Mutating a nanobody against a Synechocystis DUF3143 protein

The starting design was a 124-residue nanobody that sat against a strand of its target, a DUF3143 domain-containing protein from Synechocystis. All structures here were modelled, and every effect on binding is a prediction rather than a measurement.

Target sequence: MSLPAPETPLYNHPLPQLERWLMTLGCQQNRGDRHCWFLKQGDWDAELSLDTEELVVCYFPHQQQRKVVRSFKYSLSRQDVEAAVLEGP

Starting nanobody: QVQLQESGGGLVQAGESLRLSCAASGGTSSIKGMGWFRQAPGKEREFVASIDVRLGSTYAMDFVKGRFTISRDNSKNTLYLQMNSLKPEDTAVYYCAAKNRPGGPLKASEYDYWGQGTQVTVSS

The two are predicted to dock like this:
């Protein structure tokens, strides 16, 4: 159904709601690893991992070879994490 | 004027660990991000890791993944870089840097304040 309010910390989202949130962002779940998600954007792609302690985002900028890893604690609000993730590398 | 002072560098053998510290003083309430860069002889200064002050989220280059951990003590305005499993190719001068703007952590030109650097030398 609906997601919690946007200011809700990620740790107050049951896993199905985190998965729904990632789907609404346009992420696709990895069939072989349900905690791993992919997001494709115009200038970069990302792999997002729902790790035990953090949301880990590995960015792949299309114009360069180096990967950048960004980590977010689950105590952060969904809206803050969403905005930061979509800003890209 | 923000001032940054690094410490904790030194000579170590491959496989050992070091913890770098960077104490920030003066005007620190305006800092939006802090990070570490390194420069090996004959090479350009390169980004290692940074932290966003508001969110506490961290950035790191993939070449240090699993080995280096950045952290910050907000109460002391001190940035840390825990460097484990050091390799000879990690030999460089490590610089602490801070910026008054959010975002854009990868480019040295985005950083407004720099420390003097601390030498890390890893021998085999």
């Amino acid at each position: 159904m609906s997601l919690p309010a946007p200011e809700t910390p990620l740790y107050n989202h049951p896993l199905p709601q985190l998965e729904r949130w990632l789907m609404t962002l346009g992420c696709q779940q990895n069939r072989g690893d349900r905690h791993c998600w992919f997001l494709k954007q115009g200038d970069w792609d990302a792999e997002l991992s729902l790790d035990t302690e953090e949301l880990v985002v590995c960015y792949f900028p299309h114009q360069q070879q180096r990967k950048v890893v960004r980590s977010f604690k689950y105590s952060l609000s969904r809206q803050d994490v969403e905005a930061a993730v979509l800003e890209g590398p | 004027q923000v001032q940054l002072q690094e410490s904790g560098g030194g000579l170590v053998q491959a496989g050992e660990s070091l913890r770098l510290s960077c104490a920030a003083s003066g005007g620190t309430s305006s800092i939006k991000g802090m990070g570490w860069f390194r420069q090996a002889p004959g090479k350009e200064r390169e980004f290692v890791a940074s932290i966003d002050v508001r969110l506490g989220s961290t950035y790191a280059m993939d070449f240090v993944k699993g080995r280096f951990t950045i952290s910050r003590d907000n109460s002391k305005n001190t940035l840390y870089l825990q460097m484990n499993s050091l390799k000879p190719e990690d030999t460089a001068v490590y610089y602490c840097a801070a910026k008054n703007r959010p975002g854009g952590p990868l480019k040295a030109s985005e950083y407004d304040y720099w420390g003097q650097g601390t030498q890390v030398t890893v021998s085999s």

Residues are numbered sequentially along each chain, without an antibody numbering scheme. CDR2 and the adjoining framework ran along the target strand, with nanobody T58, A60 and D62 forming backbone hydrogen bonds to target S71, V69 and K67, respectively. Nanobody R54 and E46 made salt bridges to target D80 and R66, while L106 in CDR3 rested on target V68. This design was the first parent sequence, the best so far against which a mutant was compared.

The first mutant carried G104S in CDR3 and was predicted to bind better. Neither glycine nor serine made a steady contact with the target, so the contacts do not explain the gain, though serine may have restrained the loop. This mutant became the parent sequence.

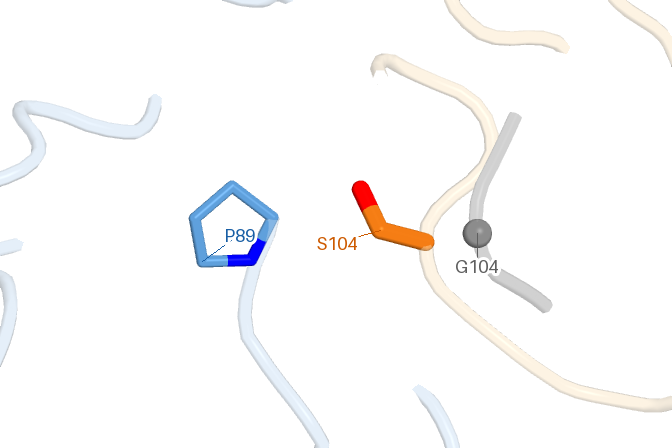
G104S near target P89, with the old side chain in gray, the new one in orange and target residues in blue. Each close-up shows one of several predicted models, with close polar atoms joined by dashes; a bond that most other predictions lack is treated as absent in the text.

With Y59F in CDR2 and E110D in CDR3, the modelled interaction got stronger. Tyrosine 59 had packed against target R70 and hydrogen-bonded to it. Phenylalanine, lacking the hydroxyl, lost that bond but lay against both R70 and the greasy V68. Nanobody position 110 made no steady contact before or after, while S104 gained a hydrogen bond to the backbone of target P89. Neither mutation can be credited alone, and both were kept.

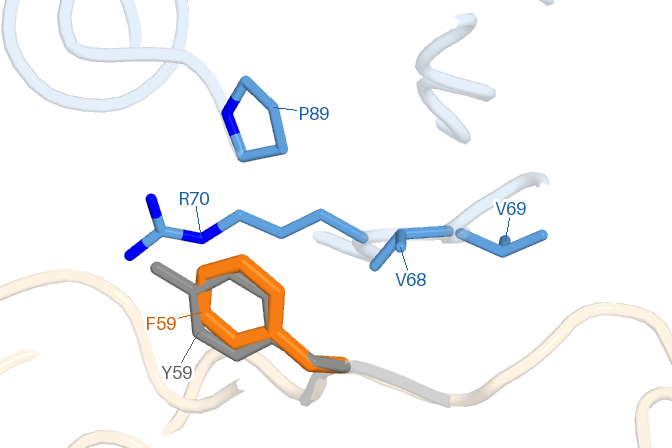
Y59F beside target V68, V69, R70 and P89.

S57F, in CDR2, ranked far lower. Serine had hydrogen-bonded to target R70 and touched target F72. The mutant could not be placed reliably on the target, so its contacts are unknown. A second large ring near nanobody F59 may have crowded the space around R70.

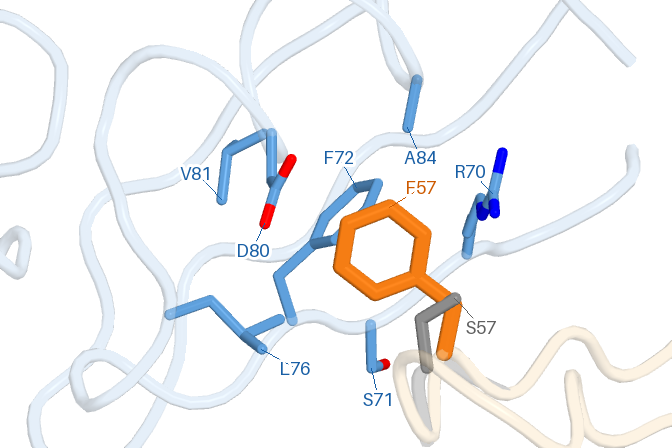
S57F overlaid on the parent pose, near target R70, F72 and A84.

Pairing S57R with F59P gave a mutant predicted to bind much more weakly, with no dependable model of the complex. Arginine would bring a positive charge close to target R70, and proline would remove the ring lying on target V68 and R70 and might distort the pairing of the backbones. Either could have been responsible.

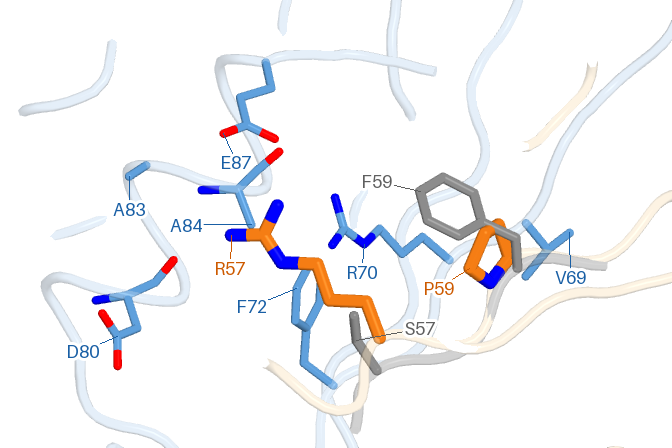
S57R and F59P overlaid on the parent pose, near target V69, R70 and F72.

The combination of S57F and K99R was predicted to bind far worse. Its position on the target was uncertain, and nanobody K99 in CDR3 had made no steady contact to begin with. The arginine evidently did not offset the effect of S57F in this parent sequence.

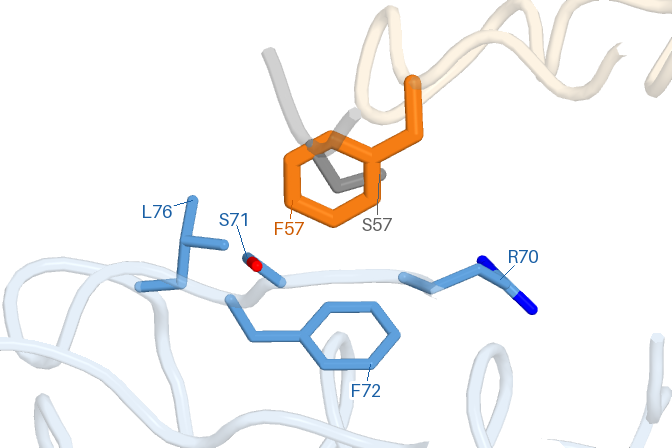
S57F beside target R70, S71, F72 and L76.

When S57F was combined with F59V, the mutant was predicted to bind more tightly. Nanobody F57 gave up the serine's hydrogen bond but packed against target R70, F72 and A84, a surface where an aromatic ring, a methyl group and the hydrocarbon part of arginine suit a hydrophobic partner. Nanobody V59 still touched target R70 but lost V68. This mutant differed from the S57F single mutant only at position 59, so the smaller valine probably made room for the new ring. Both mutations passed into the parent sequence.

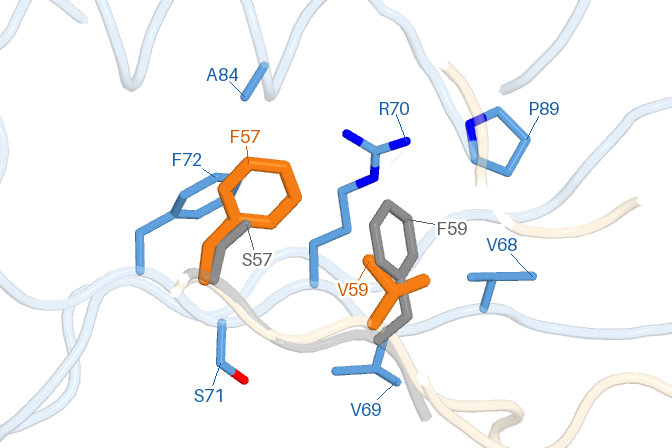
S57F and F59V beside target V68, R70, F72 and A84.

T58S made the modelled interaction much weaker and left no trustworthy pose. Nanobody T58 had bonded to target S71 through its backbone, which serine could also do, so that contact does not explain the loss. Threonine's branched side chain favors an extended strand and may have held the backbone in shape.

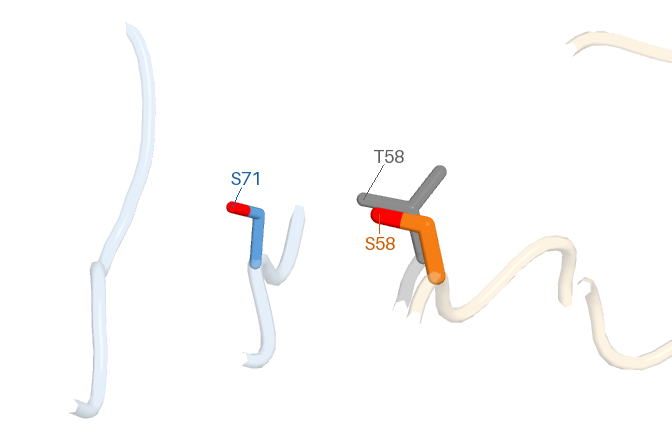
T58S beside target S71.

A mutant with L55V and T58W ranked far below the parent sequence. No reliable complex emerged. Nanobody L55 had packed against target L76 and D80, which the shorter valine might not reach, while tryptophan put a bulky ring where the backbone paired with target S71. Their effects could not be separated.

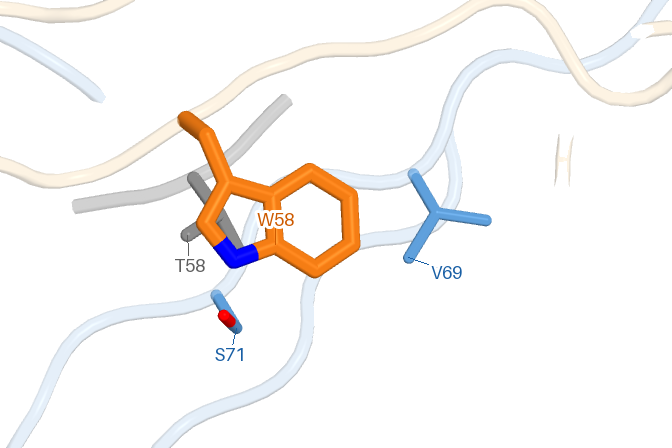
T58W beside target V69 and S71.

Predicted binding was much worse with F57S and P102S. The restored serine touched target F72 but lacked the ring's contacts with R70 and A84, and did not recover its earlier hydrogen bond. Nanobody position 102 had no steady contact in either form. Lost packing is a plausible cause, although removing proline could also have loosened CDR3.

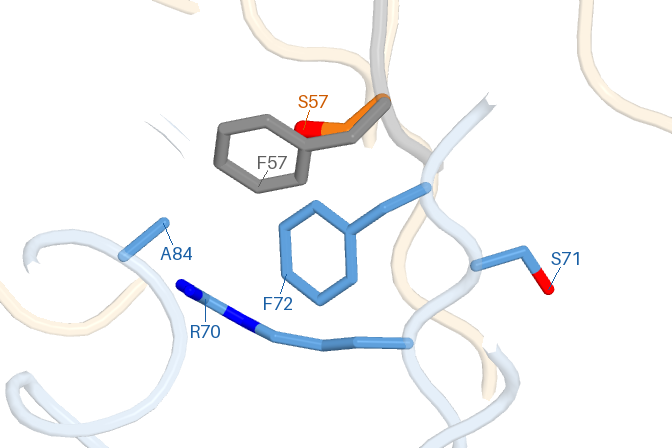
F57S beside target R70, S71, F72 and A84.

L55M by itself was predicted to bind far more weakly, and the model did not settle on a pose. Methionine is hydrophobic like leucine, but unbranched and more flexible. The patch at target L76 and D80 therefore seemed to need leucine's shape as well as its greasiness.

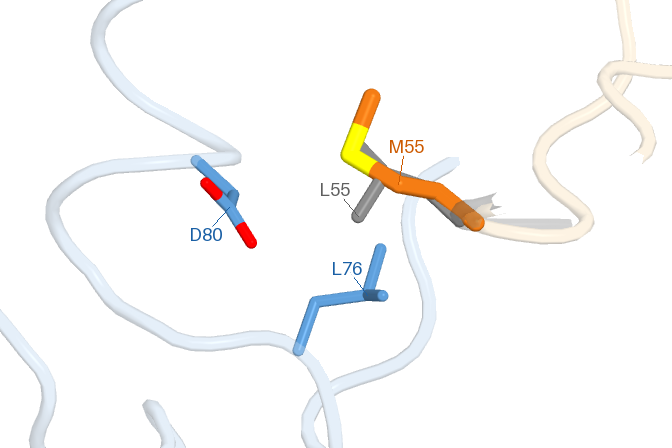
L55M beside target L76 and D80.

L55M together with S104M also ranked much lower, without a credible placement. Besides disturbing the leucine's packing, this pair removed the hydroxyl from nanobody S104, which had hydrogen-bonded to the backbone of target P89. Since L55M alone had a large effect, the cost of S104M remained unknown.

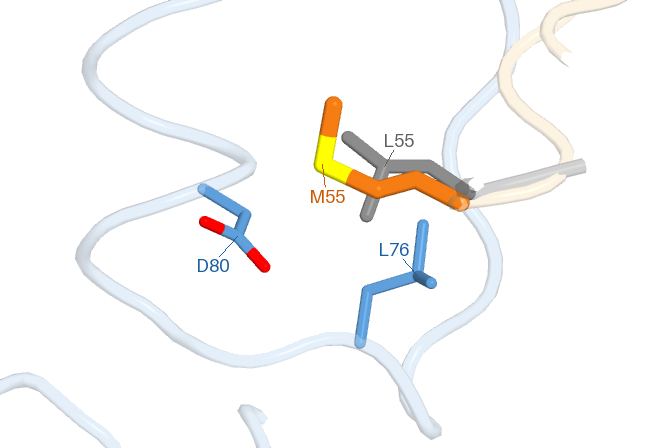
L55M, from the double mutant, beside target L76 and D80.

For T58V with V59W, the modelled interaction got far weaker. The pose was too uncertain to read. Valine kept threonine's branching opposite target S71 but dropped its hydroxyl, and tryptophan added great bulk against target R70, near nanobody F57. Crowding would fit the earlier results, but neither mutation was tested alone.

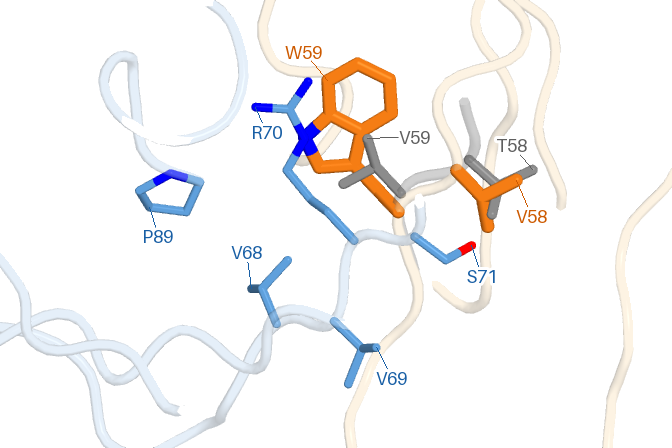
T58V and V59W beside target V68, V69, R70 and S71.

The mutant carrying R54F and F57D was predicted to bind much worse and yielded no convincing complex. R54F removed the positive charge that paired with target D80. F57D replaced the ring on target R70, F72 and A84 with a small acid, which might pair with R70 but would be a poor match for the other two.

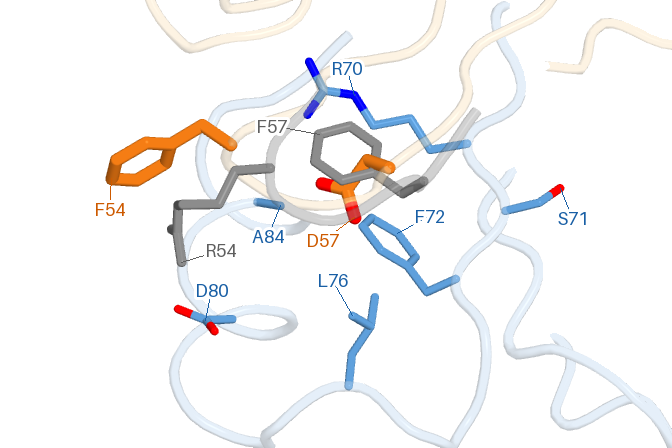
R54F and F57D overlaid on the parent pose, near target R70, F72, D80 and A84.

V59I ranked far lower. Isoleucine is only one carbon larger than the valine that had rested on target R70, yet the mutant had no reliable pose. This suggested very little spare room once nanobody F57 was present.

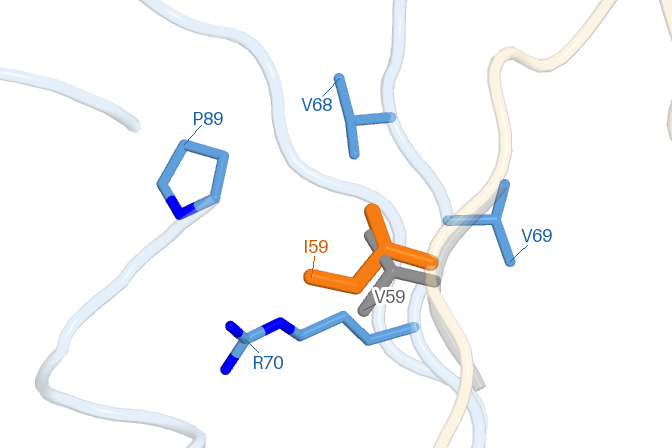
V59I beside target V68, V69, R70 and P89.

With F57W and V59Y, predicted binding became much weaker and the placement uncertain. Both mutations enlarged side chains that had packed on target R70. Tyrosine 59 had been accommodated alongside serine 57 in the starting nanobody, so the likely difficulty was two large rings sharing this surface.

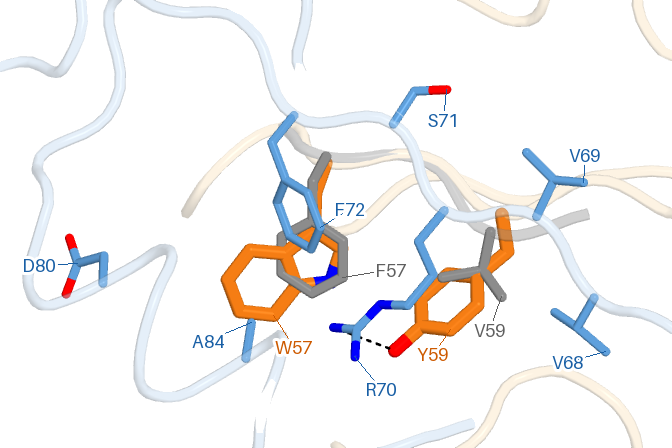
F57W and V59Y beside target V68, R70, F72 and A84.

L106F, in CDR3, was predicted to bind far worse. In the parent sequence, leucine had nestled against target V68 and P89. The mutant gave no dependable pose, perhaps because a wider, flat ring could not fit the same spot.

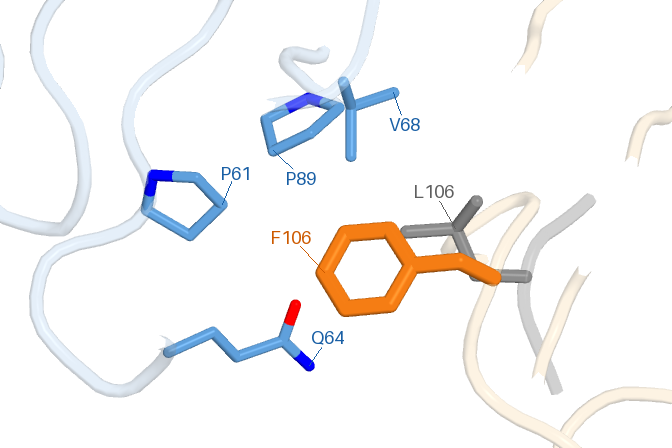
L106F near target P61, Q64, V68 and P89.

The best design overall carried S57F, Y59V, G104S and E110D relative to the start. It ranked far higher than the starting nanobody, and its interface was modelled with confidence.

Final nanobody: QVQLQESGGGLVQAGESLRLSCAASGGTSSIKGMGWFRQAPGKEREFVASIDVRLGFTVAMDFVKGRFTISRDNSKNTLYLQMNSLKPEDTAVYYCAAKNRPGSPLKASDYDYWGQGTQVTVSS

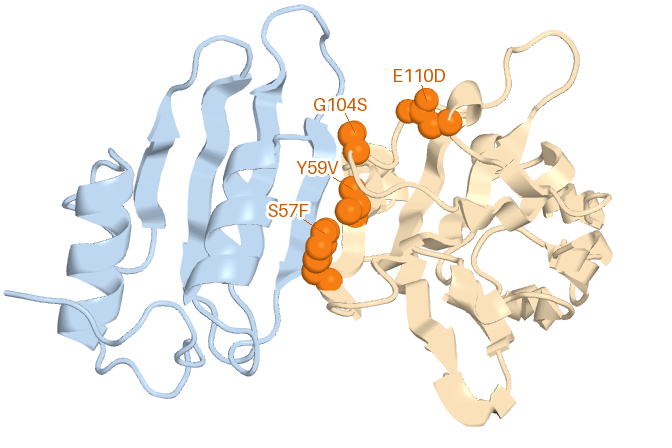
The final complex, with the target in pale blue, the nanobody in pale orange and side chains that differ from the start as orange spheres.

For this target, the predictions favor a binder whose backbone pairs with the strand at target K67, V69 and S71, through nanobody D62, A60 and T58, with threonine retained at 58. Beside that strand they favor phenylalanine at nanobody position 57, covering target R70, F72 and A84, together with a small valine at 59. Leucine suited nanobody position 55, against target L76 and D80, and position 106, against target V68 and P89. The best model also kept nanobody R54 paired with target D80 and S104 bonded to the backbone of target P89, although the value of those bonds was not isolated. The predictions argue against large side chains at both 57 and 59, and against assuming that similar residues are interchangeable, since L55M, T58S, V59I and L106F each greatly weakened predicted binding.